The target was a nucleotidyltransferase domain-containing protein from Alphaproteobacteria, or possibly one domain of it. Its site combined a helical surface of charged and hydrophobic side chains with neighboring strands and loops.

Target sequence: MTNPARSQLDERVRPKAAKHLRQFSREVNGRFPGQVSKILLFGSRARGDAKSKSDYDVAVVMTAIDDRRAVDHQLADLAYPHILAGVHIRPMSVPASALDGGADRPLIANLKRDGLEVGHGP

The starting minibinder, 86 residues long: MSEELRKALKEAKETEEEISYEEAEELAEKIVKYAKKAVEEGEDVEVEVGRKMYYFFWQKGMEEMGSLESEFLGKGRFSVRFKAPR

Backbone model:
Amino acid sequence: MTNPARSQLDERVRPKAAKHLRQFSREVNGRFPGQVSKILLFGSRARGDAKSKSDYDVAVVMTAIDDRRAVDHQLADLAYPHILAGVHIRPMSVPASALDGGADRPLIANLKRDGLEVGHGP
Amino acid sequence: MSEELRKALKEAKETEEEISYEEAEELAEKIVKYAKKAVEEGEDVEVEVGRKMYYFFWQKGMEEMGSLESEFLGKGRFSVRFKAPR
Repeated sequence: MTNPARSQLDERVRPKAAKHLRQFSREVNGRFPGQVSKILLFGSRARGDAKSKSDYDVAVVMTAIDDRRAVDHQLADLAYPHILAGVHIRPMSVPASALDGGADRPLIANLKRDGLEVGHGP
Repeated sequence: MSEELRKALKEAKETEEEISYEEAEELAEKIVKYAKKAVEEGEDVEVEVGRKMYYFFWQKGMEEMGSLESEFLGKGRFSVRFKAPR
């Protein structure tokens, strides 16, 4: 069964970028087993209005986050090989509970409006 | 512009890719502190940074404002701008 979010991803980004984003998603789930709710592309790449050098803004939505800075450093380290390969992934962690509230925080509004699923926790 | 801010901006411009995340973020937090003071006094602040400091500013900007005023300068360098209220 085809994942609808993967189908939308393939419509918005080039095949190389989609491959790297999906691999990044697998690596994140491997590093944080049982802790990832979903992984969302957002920003100009998700909207389809990115310039050729735009980063791939990625929110890793997690069920709980104890040490946000440590998690975000690990995400950045997972992104680095993709950056070296020309796919500039810019990751950040987001607690899943943040998505349950209203969209009065700008980041949450962006994710709800534009977020495009590139990965899913088990 | 204060002397502390001038020194921090110079240090940020001179940072290299191999500094640790901890070192990059300590300098970035210092810049945020001093830049906020300058902005409160009506001055815009612009700083050139490498990737690790840029990610910190980007994450902080996205969480607090939903955006970050920045520009990719090429070769792993970024310009980040802190603007005074109008």

Every structure and effect here was computed by modelling and rating the complex, and none was measured.

In the starting model, binder helix 2 set Y21 against target H73, A76 and D77, while binder E25 and E29 paired with target R69. Helix 3 supplied most of the rest through R51, Y54, Y55, W58, Q59 and E63. Each step made two mutations in the running best, and "position" always refers to the binder.

Step 1 was Y to H at position 21 with W to R at position 58. Predicted affinity fell sharply relative to the start. The tryptophan had lain across target F42, D57, R90, P91 and M92, and the tyrosine had hydrogen-bonded to target D77. Arginine beside target R90 might be repelled, but the variant had no reliable placement in which to check that.

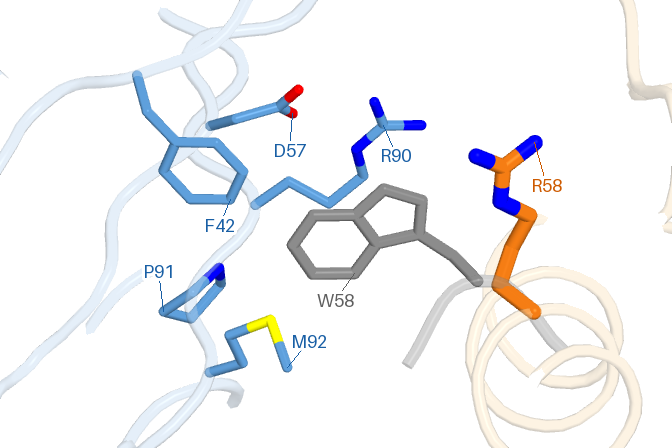
W to R at position 58, overlaid on the earlier pose, with the old side chain gray, the new one orange, and target F42, D57, R90, P91 and M92 blue. Dashes in these pictures mark polar contacts in a single prediction; only those that persist from model to model count as bonds in the text.

Step 2 made E to W at position 25 and M to F at position 65. If tested, this pair should come out behind the running best. Tryptophan could not replace the glutamate's salt bridge to target R69, while the methionine had only grazed target P106. The lost charge was a plausible cause, though the new binding mode was uncertain.

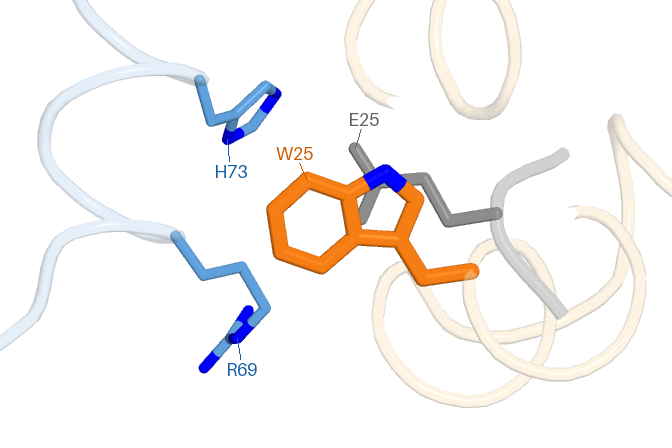
E to W at position 25, with target R69 and H73.

Step 3 combined Y to S at position 55 with E to L at position 63, and the prediction placed it far below the running best. Serine lacked the ring that had rested on target A76 and R90, and leucine lacked the charge that had paired with target R68. No convincing complex emerged, and either loss could have been responsible.

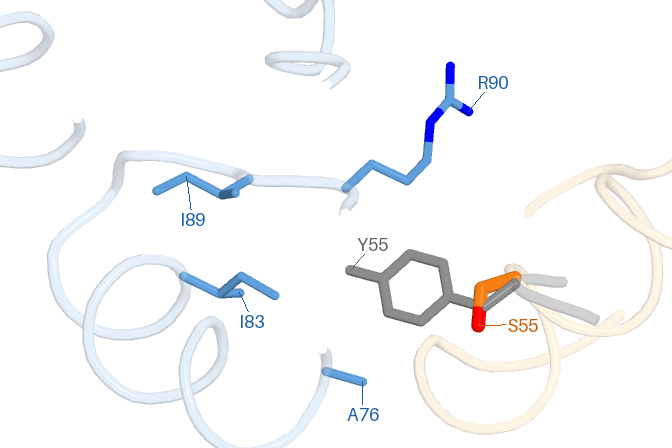
Y to S at position 55, overlaid on the earlier pose, with target A76, I83, I89 and R90.

For step 4, Y to L at position 21 and R to V at position 51, the predicted effect on binding was unfavorable. Leucine gave up the tyrosine's contacts and merely brushed target R69, and valine lost the arginine's contact with target Y80. Binder E22 and Q59 picked up contacts, apparently too little to make up for the shorter side chains.

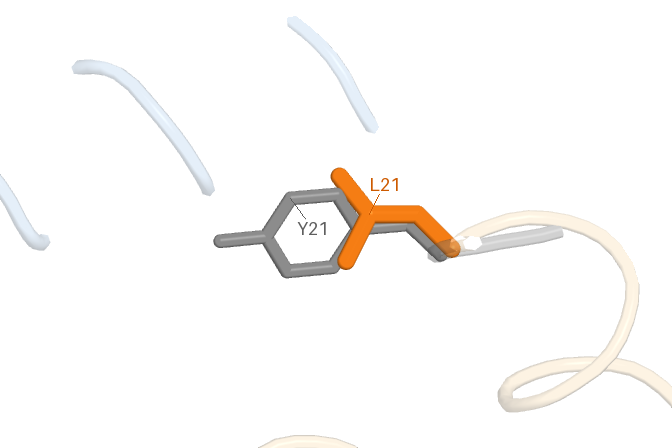
Y to L at position 21, with the old binder overlaid on the new pose and no target residue near enough to draw.

The step 5 variant, W to R at position 58 plus E to Q at position 63, was predicted to bind far worse. It could not be docked with confidence. Glutamine kept the glutamate's shape but not its attraction to target R68, and arginine again replaced a ring on a partly hydrophobic patch, so there were two suspects.

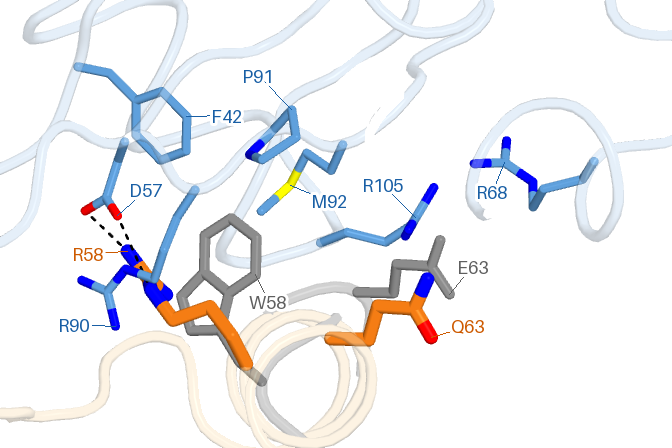
W to R at position 58 and E to Q at position 63, with target residues including F42, R68, R90 and M92.

Step 6, E to D at position 25 and G to D at position 66, greatly destabilized the modelled complex and left its geometry unresolved. The first mutation shortened the acid facing target R69. The second replaced a loop glycine whose backbone had hydrogen-bonded to target N110, perhaps in a conformation that other residues adopt less easily.

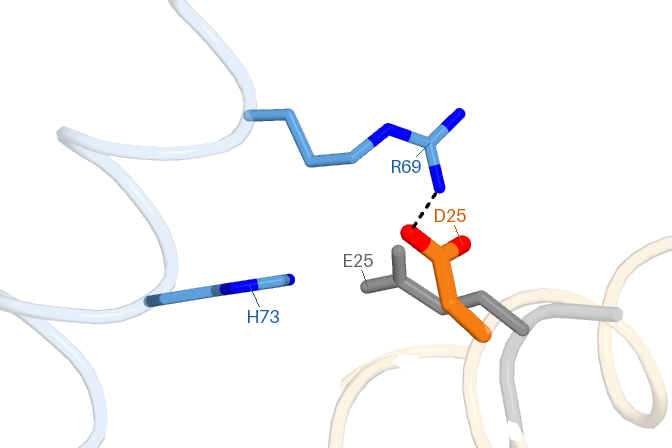
E to D at position 25, with target R69 and H73.

Step 7 brought E to V at position 63 and M to I at position 65. Computed affinity dropped steeply, with no dependable pose. Valine could not form the salt bridge to target R68, and both new residues were beta-branched, which may also have unsettled the end of binder helix 3.

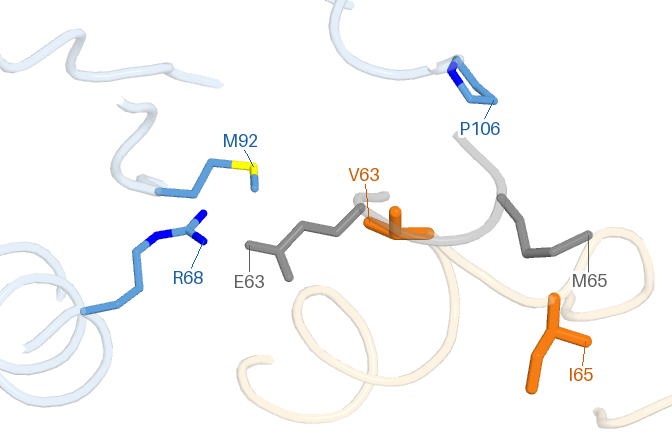
E to V at position 63 and M to I at position 65, overlaid on the earlier pose, with target R68, M92 and P106.

Step 8 paired W to Q at position 58 with Q to K at position 59, and would be expected to finish far behind the running best. Binder Q59 had touched target D72 and M92 and hydrogen-bonded to the backbone of target P91. The variant's placement was unclear, but a polar residue and a charged one may have suited the surface around target M92 poorly.

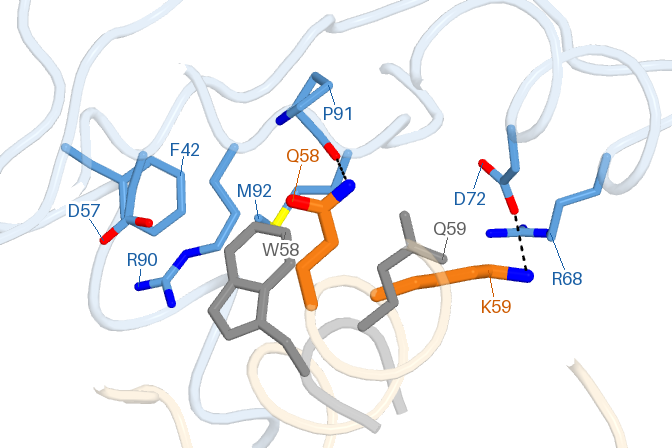
W to Q at position 58 and Q to K at position 59, with target residues including F42, D72, P91 and M92.

Step 9 was K to A at position 13 and E to R at position 23. Modelling put it below the running best. Neither position held a steady target contact before or after, yet the binder shifted. Its Y21 moved its hydrogen bond from target D77 to H73, its R51 paired with target D77, and its E25 lost a hydrogen bond to target H73. These exchanges did not clearly explain the decline.

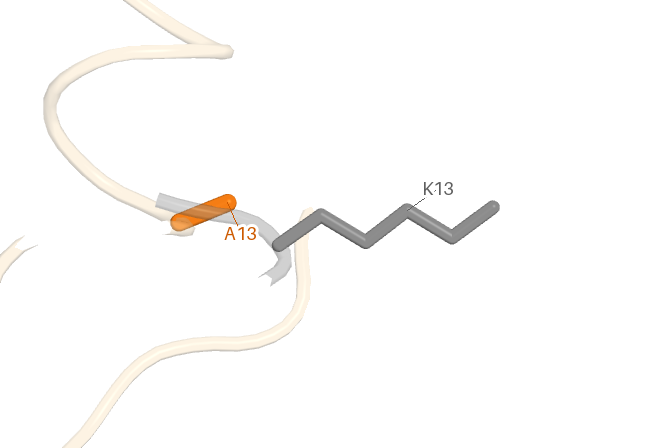
K to A at position 13, with no target residue close enough to show.

In step 10, E to M at position 25 with W to H at position 58 had a strongly unfavorable computed effect on binding. Methionine removed a charge facing target R69, and histidine offered a smaller, more polar ring to the patch around target P91. Without a trustworthy structure, both explanations stayed tentative.

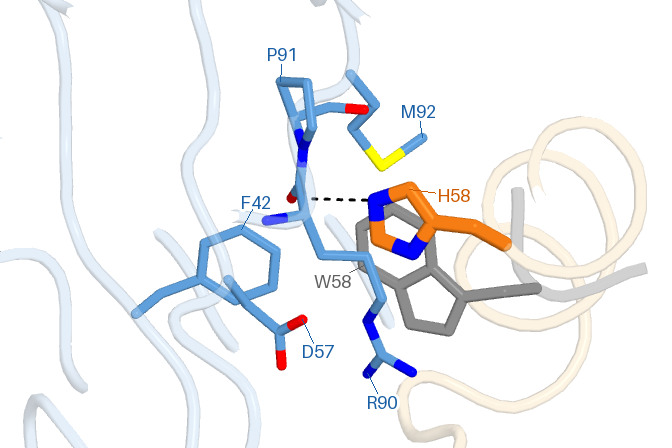
W to H at position 58, with target F42, D57, R90, P91 and M92.

The step 11 variant, K to R at position 30 and W to V at position 58, was predicted to bind better and became the running best. Position 30 had no steady target contact, and of the tryptophan's partners valine kept only target R90. The binder shifted, gaining a salt bridge from its R51 to target D77 and hydrogen bonds from its Y21 and Y54 to target H73 and H88, respectively.

A small nonpolar residue may have allowed a fit that arginine, glutamine and histidine did not, though valine was never tried alone. Step 9 had gained some of the same contacts and still fallen behind, so those were unlikely to be the whole explanation.

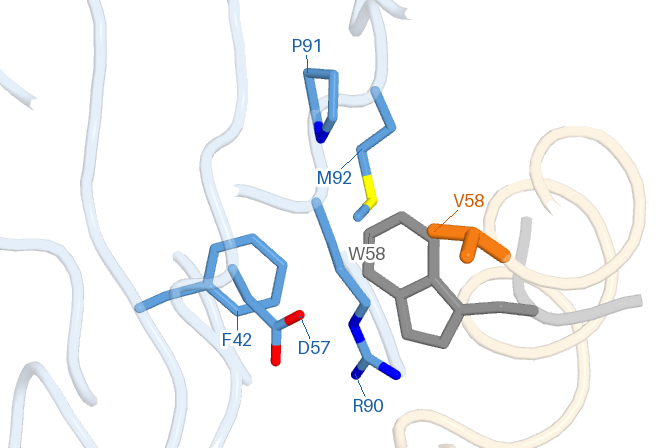
W to V at position 58, with target F42, D57, R90, P91 and M92.

Step 12, R to I at position 51 and L to I at position 68, markedly destabilized the predicted complex. Binder I51 still touched target Y80, but the salt bridge to target D77 was gone. Binder I68 kept a backbone hydrogen bond to target R90 while losing the leucine's packing there. Binder Y54 and F78 also lost interactions with target H88, suggesting a wider loosening.

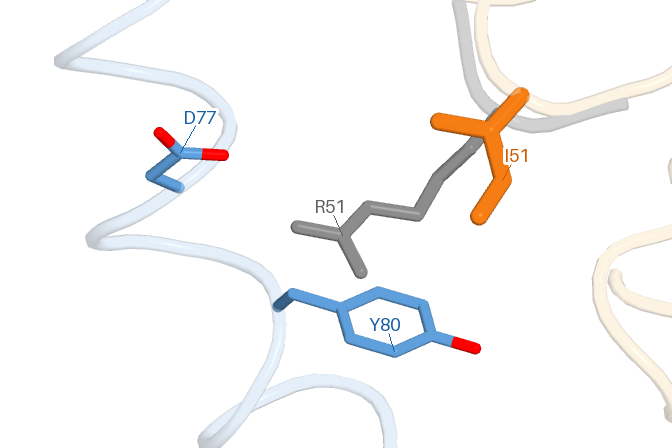
R to I at position 51, with target D77 and Y80.

After step 13, E to T at position 63 and E to F at position 69, modelled affinity was much lower than the running best's. Threonine traded the salt bridge with target R68 for glancing contact with target P106 and L107. Position 69 only skimmed target R90 either way, so the lost bridge seemed the likelier cause, although contacts with target H88 slipped too.

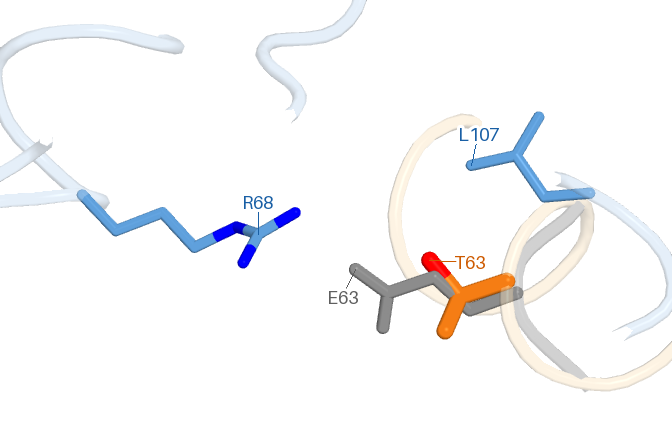
E to T at position 63, with target R68 and L107.

Step 14 made Q to V at position 59 and S to R at position 67. By prediction it should come out ahead of the running best, and both mutations were carried forward. The glutamine had by then been leaning on target R68, whereas valine sat lightly near target R68, D72 and M92. Position 67 had no lasting contact in either form, so the contacts offered little explanation for the gain.

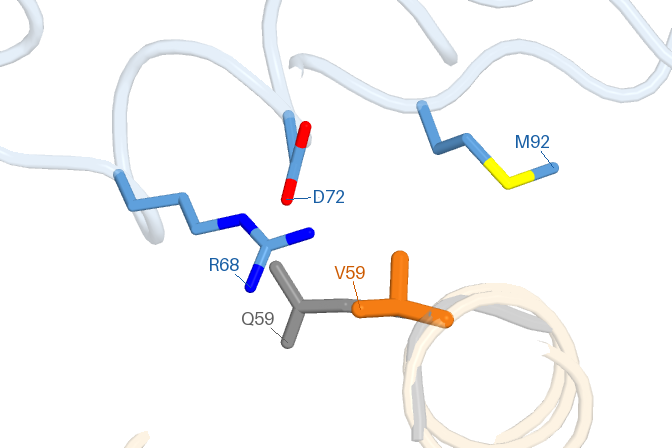
Q to V at position 59, with target R68, D72 and M92.

Step 15 combined R to F at position 51 with F to I at position 72, and the calculation ranked it far below the running best, with no settled pose. Phenylalanine could not keep the arginine's charge pairing with target D77. Binder F72 had covered target Y80, I83 and L84, a hydrophobic patch that isoleucine might have filled less well.

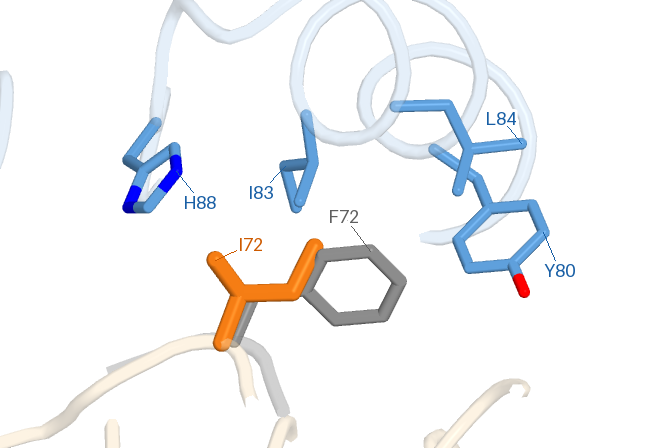
F to I at position 72, with target Y80, I83, L84 and H88.

For step 16, E to D at position 25 and Y to F at position 55, the predicted effect on binding was favorable, making this the running best. Aspartate kept the salt bridge to target R69 and also packed against it. Phenylalanine kept target A76 and added target I83 and P91, so shedding the hydroxyl plausibly suited that nonpolar surface, though the credit could not be divided. Aspartate's success here also cast suspicion on the glycine mutation in step 6, albeit in a different background.

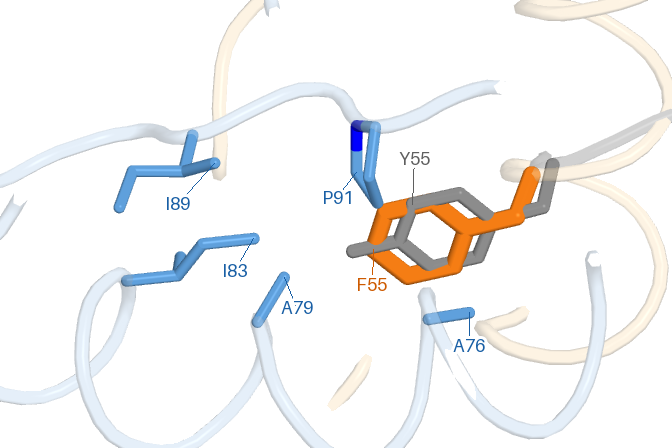
Y to F at position 55, with target A76, A79, I83, I89 and P91.

The step 17 variant, Y to E at position 21 and E to K at position 22, was expected to bind better and took over as the running best. The tyrosine had come to rest on target R69, while glutamate instead touched and hydrogen-bonded to target H73. Lysine kept position 22's contact with target R69. The new hydrogen bond was the most visible reason for the gain, but the lysine may have contributed.

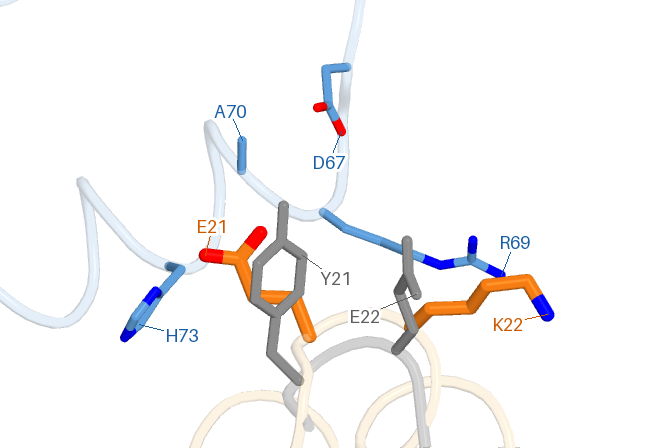
Y to E at position 21 and E to K at position 22, with target D67, R69, A70 and H73.

Step 18, M to I at position 62 and S to Y at position 70, severely destabilized the computed complex. The methionine had nestled against target F42 and M92, and the serine had hydrogen-bonded to target D55 and R90. No credible arrangement was found, perhaps because tyrosine was too bulky for the serine's place or isoleucine lacked the methionine's reach.

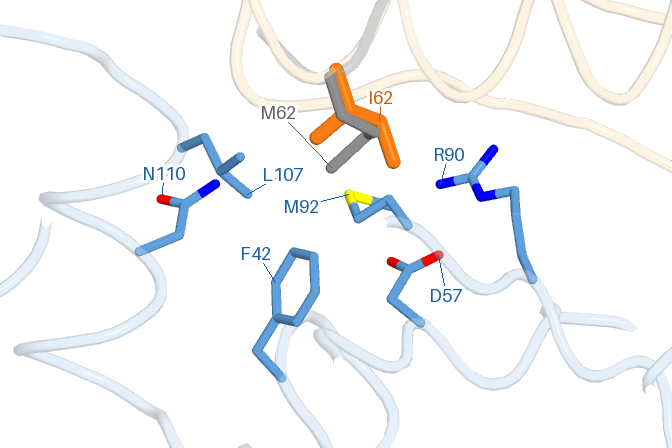
M to I at position 62, with target residues including F42, M92 and L107.

Step 19 was R to L at position 51 with M to L at position 62. Predicted affinity decreased greatly against the running best. Binder L62 still met target F42 and M92, and binder L51 still met target Y80, but the salt bridge to target D77 vanished. Packing on target H88 and D72 was also reduced. As in the other variants at position 51, the missing arginine was a reasonable suspect.

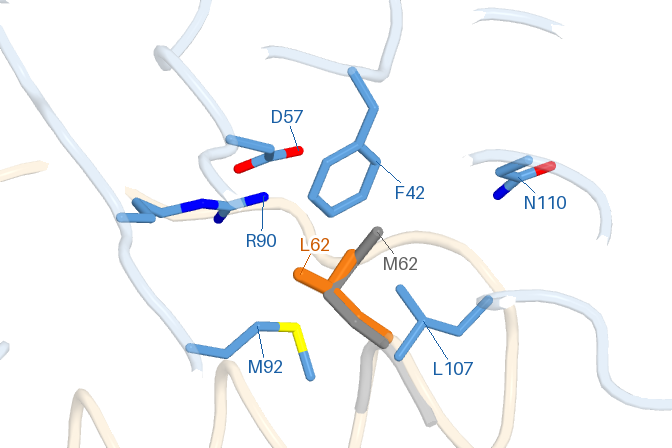
M to L at position 62, with target residues including F42, M92 and L107.

The best design overall came from step 17 and was predicted to bind far better than the start. Its new residues were E21, K22, D25, R30, F55, V58, V59 and R67.

Final sequence: MSEELRKALKEAKETEEEISEKEADELAERIVKYAKKAVEEGEDVEVEVGRKMYFFFVVKGMEEMGRLESEFLGKGRFSVRFKAPR

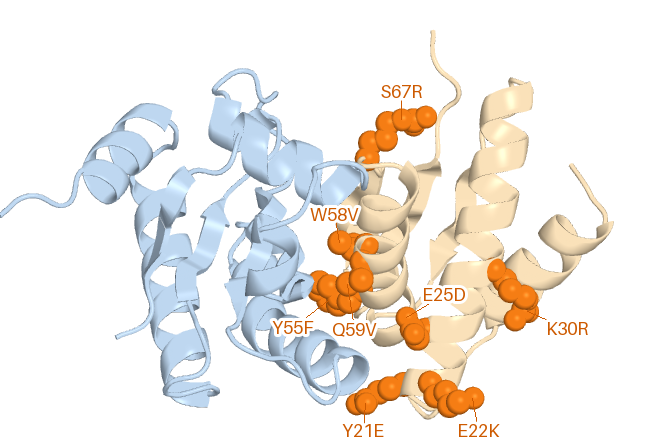
The final complex, with the target pale blue, the binder pale orange and the side chains that differ from the start as orange spheres.

For this target, the predictions favored a binder helix with a nonpolar middle and a charge near each end. Arginine at position 51 paired with target D77, and glutamate at position 63 with target R68. Between them, binder F55 lay on target A76, I83 and P91, compact valines at positions 58 and 59 met target R90, D72 and M92, and binder M62 reached target F42 and M92. On helix 2, the favored design had acids at positions 21 and 25 for target H73 and R69. Beyond the helices, it used backbone hydrogen bonds from positions 66 and 68, a small hydroxyl side chain at position 70 for target D55 and R90, and aromatic rings at positions 72 and 78 for target Y80 and I83.

Because the mutations came in pairs, each preference remained an inference. The predictions disfavored every variant that replaced binder R51 or E63 or put a polar or charged residue at position 58, as well as the individual variants that gave up binder G66, S70 or F72. They did not reward bulk for its own sake, since the favored design had a small hydrophobic residue at position 58 where the start had a widely contacting tryptophan.